A nanobody against a bacterial nucleotidyl transferase domain protein

The target is a bacterial polymerase nucleotidyl transferase domain-containing protein: MPVRSLNSSVMGWPNRDQVEAALRRWVGQITQPPTSLQAVGYFGSYARNEAGVGSDLDLVIIVDHSDAPPYMRSHRWNLHHLPVPTEAIVYTQAEWQHLQQSQSRFAQTLATETIWVFPEGVDE

The starting binder is a 118-residue nanobody: EVQLVESGGGVVQPGRSLRLSCAASGFTLRYWPMHWVRQAPGKGLEWIGNIWNSGTTEYNPSLKSLVTISRDDSTNTLYLQMNSLRAEDTAIYYCARQGVVTMKLDYWGKGTLVTVSS

Predicted structure:
């Protein structure tokens, strides 16, 4: 139940640590074999540690392949279990490879700001 | 520490089969795309094939009928089955892990030598 007052500056909105912990639990639930899942990370305001009241969680997910059109791919998972409104962009590995070879501003944003939470050791 | 250790190489006669193993430690093998690559004496690296997290495999078209890649998730081990071996299959065979974000082969074993000889 949200509380609104003239004097309130306290925000009950989840911070980055809370959202990341929830995301790691969620990932653990969806990686049971068989899975095409290769990687999960987040970008945007949570990744920049700039999230405030009303911030969405922006996920990037890489899978090895998908028969679904891009806008449908995230529907296989229940993102509503995450503690904030969550959007996911799901790339196949081939699409991710092509994106990383591009010079687009979005590819550069993903390369620089994404915090990867799956698999363990993704940047080691 | 990520480690990959290939084994099963040695001297074999032409026409025989051989199975190579790649024992992985420091990471969960099935979460990472894995590759086999070989290098014949005096030649460059030749890609053999890969296995995706899903278990789907892809192969170098020139080798497709001669090789099979598999893995055993319970032992964290990758395999390469090679059939109808020929002298030109003499090479050092490496397993390698593909970075799931970078898409590059970032960790390699030290290799195992296969010599096909009478």

The site takes in a target loop and strand from T31 to A39, nearby D64, a helix bearing Q93, W96 and Q97, and the stretch from W116 to V122. From here on, target residues are labelled as such and all others are the binder's. Numbering is sequential along each chain, with no antibody scheme. The structures and binding changes are computed, and none is confirmed by measurement.

Round 1 introduces W52R and M103G, which are predicted to leave binding about unchanged. In CDR2, W52 lies against target Q38, D64 and Q93, while arginine keeps only target D64. In CDR3, glycine gives up methionine's packing on target Q93 and W96, but the backbones of V100 and V101 gain hydrogen bonds to that helix. Gains and losses may cancel, and the start remains the working design.

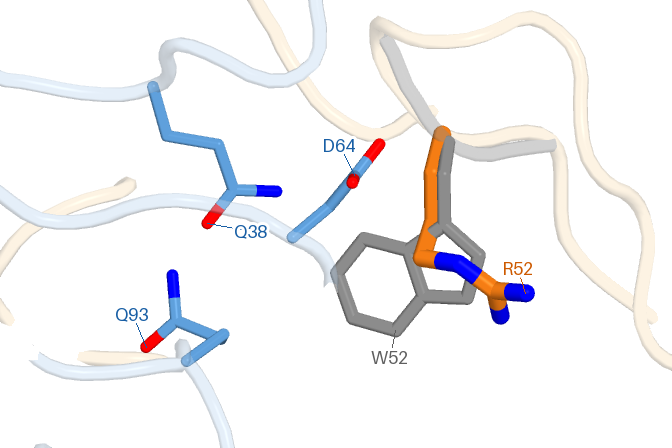
W52R beside target Q38, D64 and Q93, with the old side chain gray, the new one orange and target residues blue. Dashes in these pictures mark polar contacts in a single prediction; a bond that most other predictions lack is treated as absent in the text.

In round 2, M103G with D106K seems inconsequential for predicted binding. The same backbone bonds appear, and lysine reaches target E124 where aspartate had no steady partner. A contact at the target's presumably mobile chain end may be worth little. Neither replacement is kept.

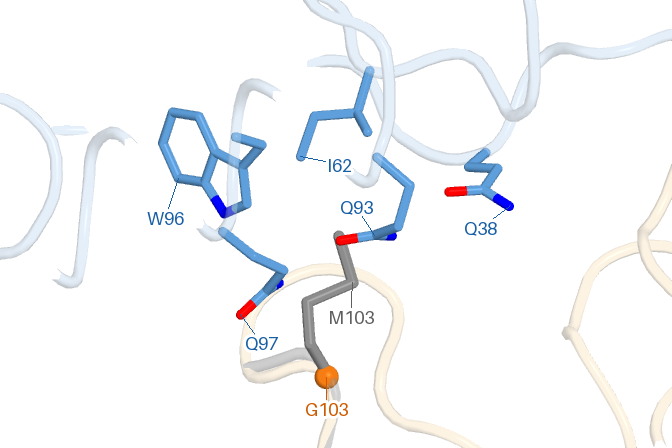
M103G beside target Q93, W96 and Q97.

Round 3's variant, R30E with V101T, is predicted to bind far worse. Position 30 still rests on target P33, although its charge is reversed. Threonine keeps the backbone bond to target W96 and the packing on target W116, but no longer packs against the former. A hydroxyl may suit this aromatic patch poorly, though the charge reversal could also contribute.

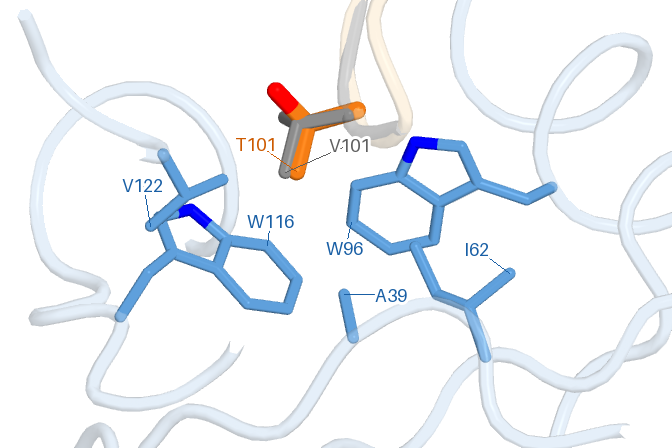
V101T beside target W96, W116 and V122.

For round 4, modelling places V100N with V101G far below the working design. The valines cover target Q38, A39, P119, W96 and W116, and the variant cannot be placed reliably. A polar amide and a missing side chain probably strip CDR3 of its hydrophobic anchor.

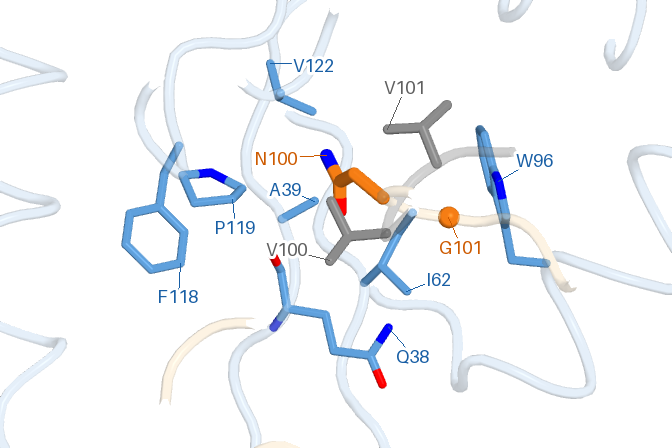
V100N and V101G laid onto the earlier pose, near target Q38, A39, W96 and P119.

Round 5 pairs W52S with M103Y and is predicted to weaken binding. Serine hydrogen-bonds to target D64 but loses the indole's broad packing, while tyrosine leans on target Q97 instead of target Q93 and W96. An added contact between V101 and target V122 apparently cannot make up the difference.

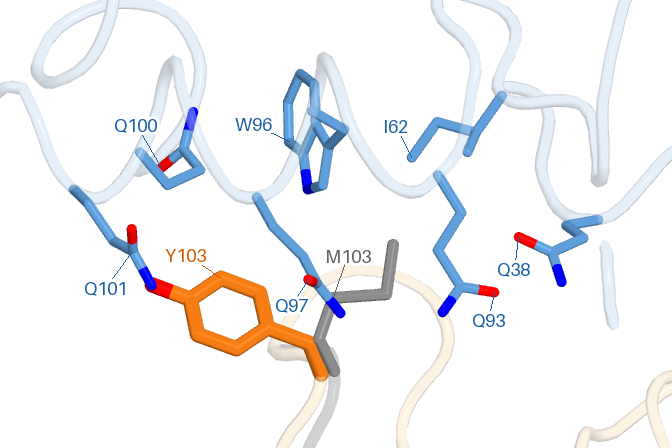
M103Y beside target Q93, W96 and Q97.

In round 6, Y31A with Y107R appears strongly unfavorable to predicted binding. Alanine removes the CDR1 ring that lies on target F118 and P119, and arginine replaces a tyrosine touching target E124. I suspect the ring at 31, but with no dependable pose that remains a guess.

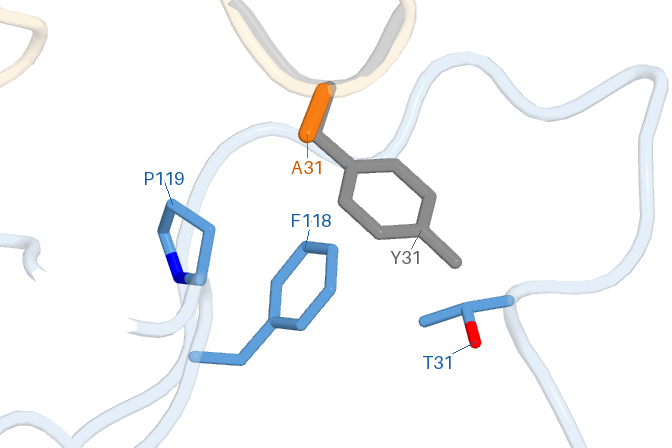
Y31A laid onto the earlier pose, near target T31, F118 and P119.

The S54G and T57P variant of round 7 is expected to bind far worse. Glycine loses serine's hydrogen bond to target D64, and W52 comes away from target Q38. Position 57 has no steady contact either way, so any harm from proline would probably come through the shape of CDR2.

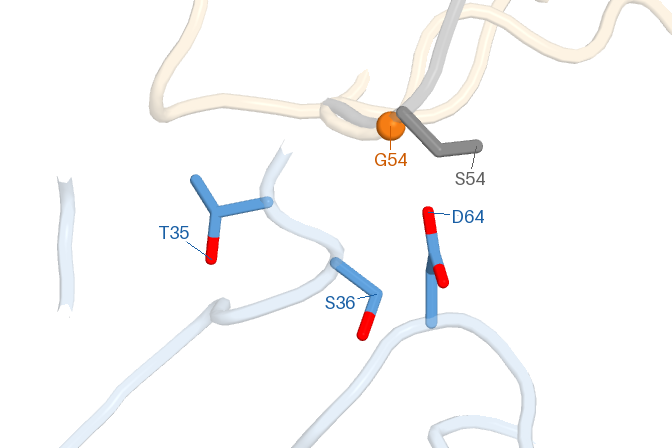
S54G beside target T35, S36 and D64.

Round 8 combines R30Y and R97G, which the calculation puts far below the working design. R30 sits on target P33, whereas R97 only grazes target G121 and E124. The variant's pose is uncertain, so contacts cannot explain the drop, though R97 may help support the base of CDR3.

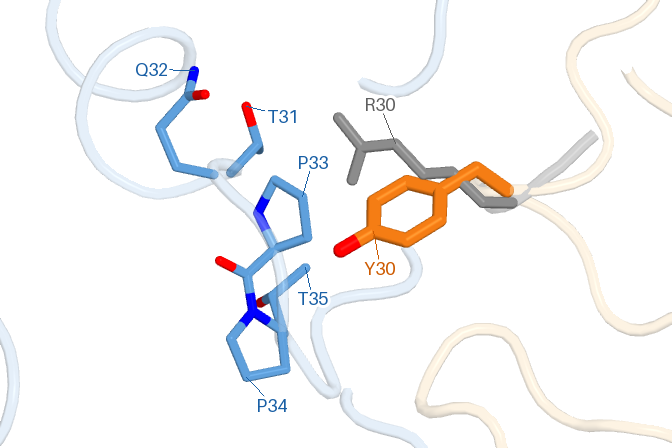
R30Y laid onto the earlier pose, near target T31 through T35.

In round 9, Y31F with M103G is predicted to strengthen binding. Phenylalanine stays on target F118 and trades target P119 for target T31. Glycine again accompanies backbone bonds from V100 to target Q93 and from V101 to target Q97, perhaps by letting CDR3 settle against the helix. Earlier pairs containing M103G only tied, so Y31F may matter, but neither is tested alone. Both enter the working design.

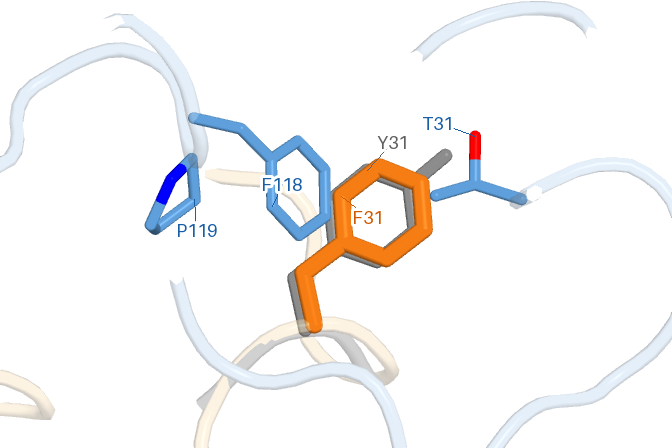
Y31F beside target T31, F118 and P119.

Round 10's replacements, F31V and N53K, look strongly unfavorable in the model. They remove the ring on target F118 and the amide bonded to the backbone of target L37, and no reliable pose emerges. Valine may be too short for the first job and lysine too long for the second.

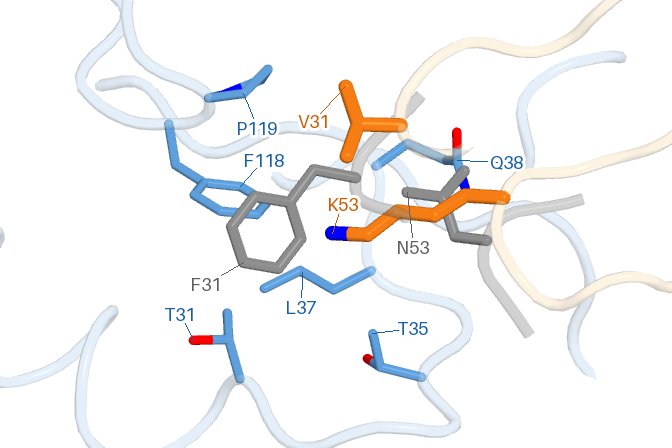
N53K and F31V near target T31, L37, Q38 and F118.

Round 11's variant, F31I with V100H, is predicted to bind far worse. Isoleucine holds neither target T31 nor target F118. Histidine bonds to the backbone of target Q38 and reaches target F118, but the binder shifts. N53 gains a bond to target Q38, while R30 loses its bond to target T31 and W32 leaves target G121. The new contacts seem not to repay a loosened CDR1.

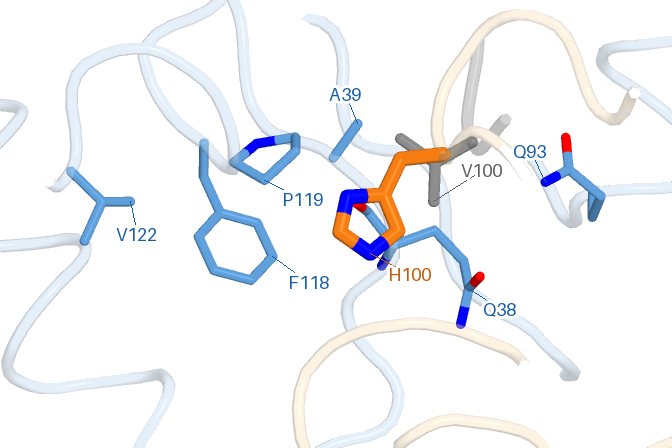
V100H beside target Q38, F118 and P119.

In round 12, the calculation ranks V100T with Y107F above the working design. Threonine, about valine's size, keeps the packing on target Q38 and P119, loses target A39, and adds a hydrogen bond to the backbone of target Q38. Position 107 now has no steady contact with either side chain, so the new bond is a plausible but unproven cause. Both replacements are carried forward.

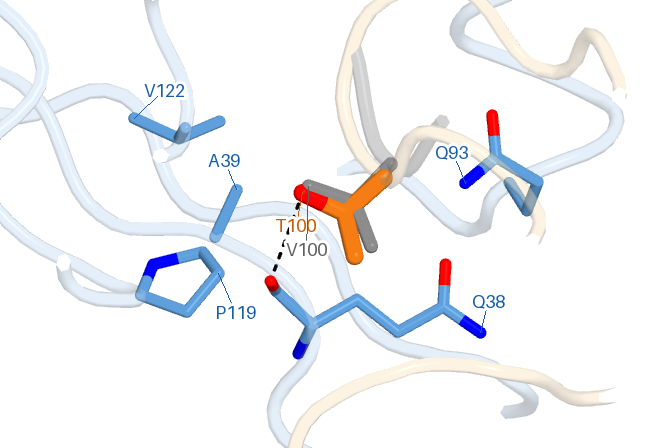
V100T beside target Q38, A39 and P119.

Round 13 brings R30N and V101Y, predicted to weaken binding greatly. R30 holds target T31 and P33, and V101 fits against target W96, W116 and V122. Tyrosine may overfill that space and asparagine may fall short of the loop, but there is no trustworthy pose to check against.

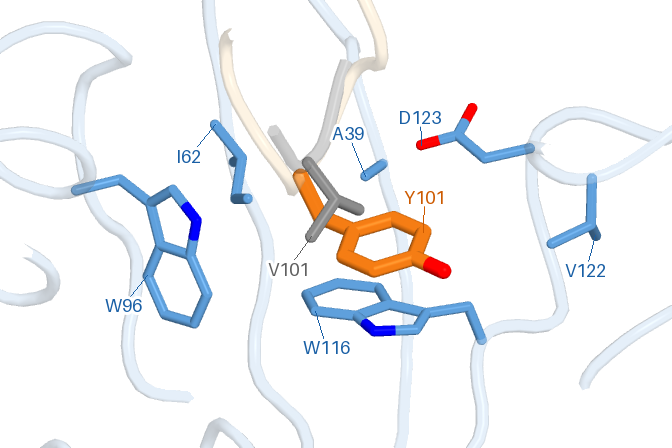
V101Y beside target W96, W116 and V122.

In round 14, W52Q with T100V seems unfavorable to modelled binding. Glutamine stays on target D64 and exchanges packing on target Q38 for a hydrogen bond. Valine regains target A39 but gives up the bond to the backbone of target Q38. Either the lost ring or the lost hydroxyl could be responsible.

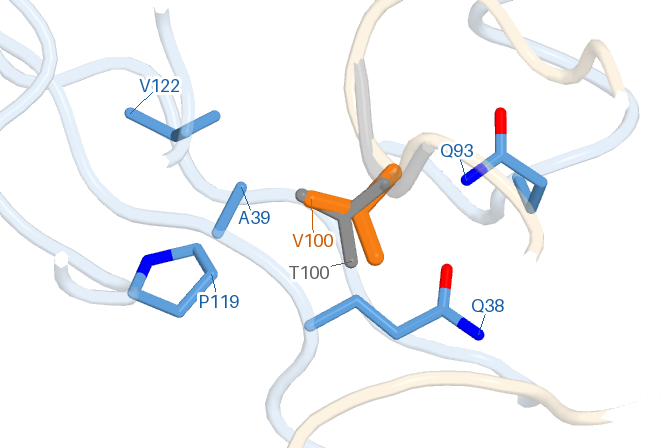
T100V beside target Q38, A39 and P119.

The F31Y and S54F variant of round 15 is expected to bind far worse. S54 nestles against target S36 and bonds to target T35 and D64, a polar niche that probably cannot take a phenyl ring. The variant has no reliable pose, and since tyrosine at 31 allowed one earlier, S54F is the likelier cause.

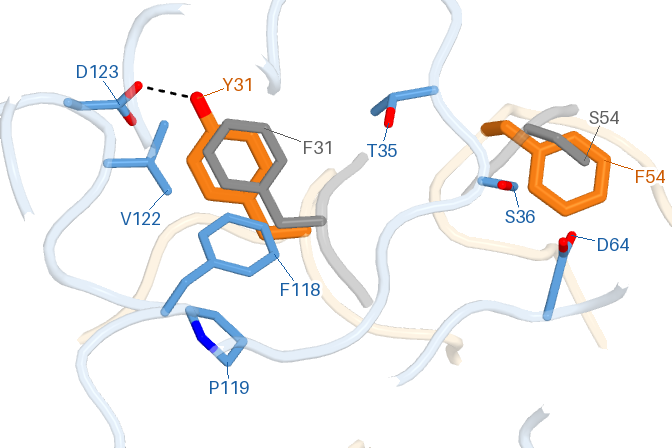
F31Y and S54F near target T35, S36, D64 and F118.

For round 16, modelling puts G99N with T100V above the working design. Asparagine bonds to the backbone of target V122, where glycine made no steady contact. V100 loses threonine's bond to target Q38 but packs on target Q38 and Q93. Its backbone picks up target Q97, while V101 loses that bond and its packing on target W96. CDR3 seems to reseat itself, perhaps around the new asparagine bond. Both replacements are kept.

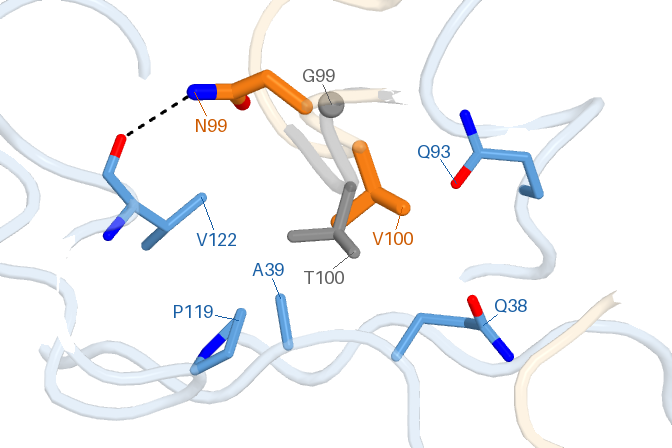
T100V and G99N near target Q38, Q93 and V122.

In round 17, N53G with S54A is predicted to weaken binding greatly. The replacements remove the groups that bond to target L37 and D64, and the variant cannot be placed with confidence. CDR2 probably needs these polar contacts to hold its position.

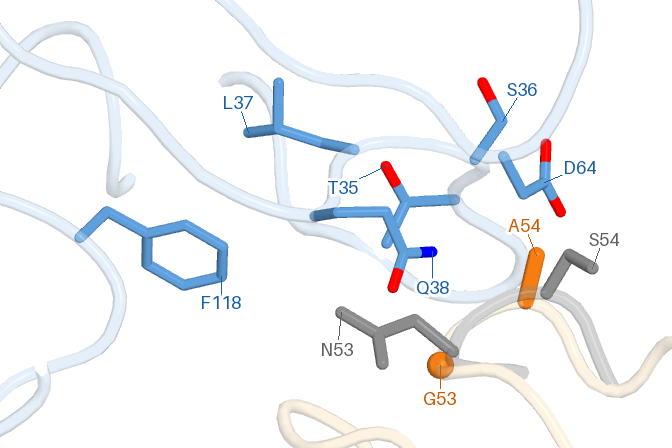
S54A and N53G laid onto the earlier pose, near target T35, L37 and D64.

The best of the series is the round 16 design, which ranks far above the start and has a confidently predicted interface. It carries Y31F, G99N, M103G and Y107F, with valine back at 100: EVQLVESGGGVVQPGRSLRLSCAASGFTLRFWPMHWVRQAPGKGLEWIGNIWNSGTTEYNPSLKSLVTISRDDSTNTLYLQMNSLRAEDTAIYYCARQNVVTGKLDFWGKGTLVTVSS

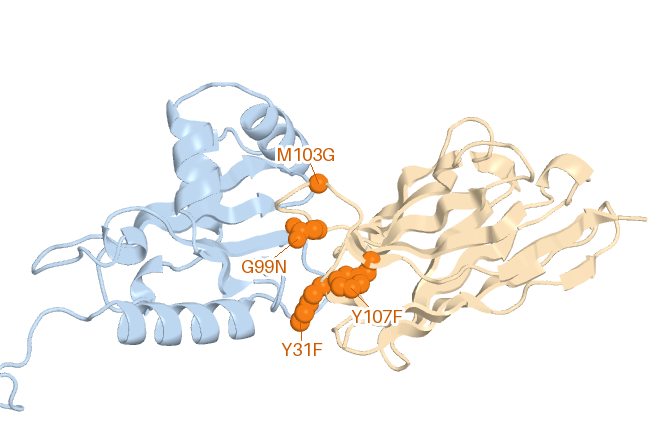
The whole final complex, with the target pale blue, the binder pale orange and side chains that differ from the start as orange spheres.

Because replacements come in pairs, single-position preferences are inferences. In CDR1, the predictions favor R30 against the target loop, an aromatic ring at 31, preferably phenylalanine, on target F118, and W32, never varied, over target P119, G121 and V122. In CDR2, they favor a broad tryptophan at 52 and the small polar N53 and S54, bonded to target L37 and D64.

In CDR3, they favor asparagine at 99 reaching the target backbone, compact valine or threonine at 100, valine at 101 by the target tryptophans, and glycine at 103, which accompanies backbone bonding to the helix. They argue against aliphatic residues at 31, against removing or enlarging the polar side chains at 53 and 54, and against making 101 polar, tiny or bulky.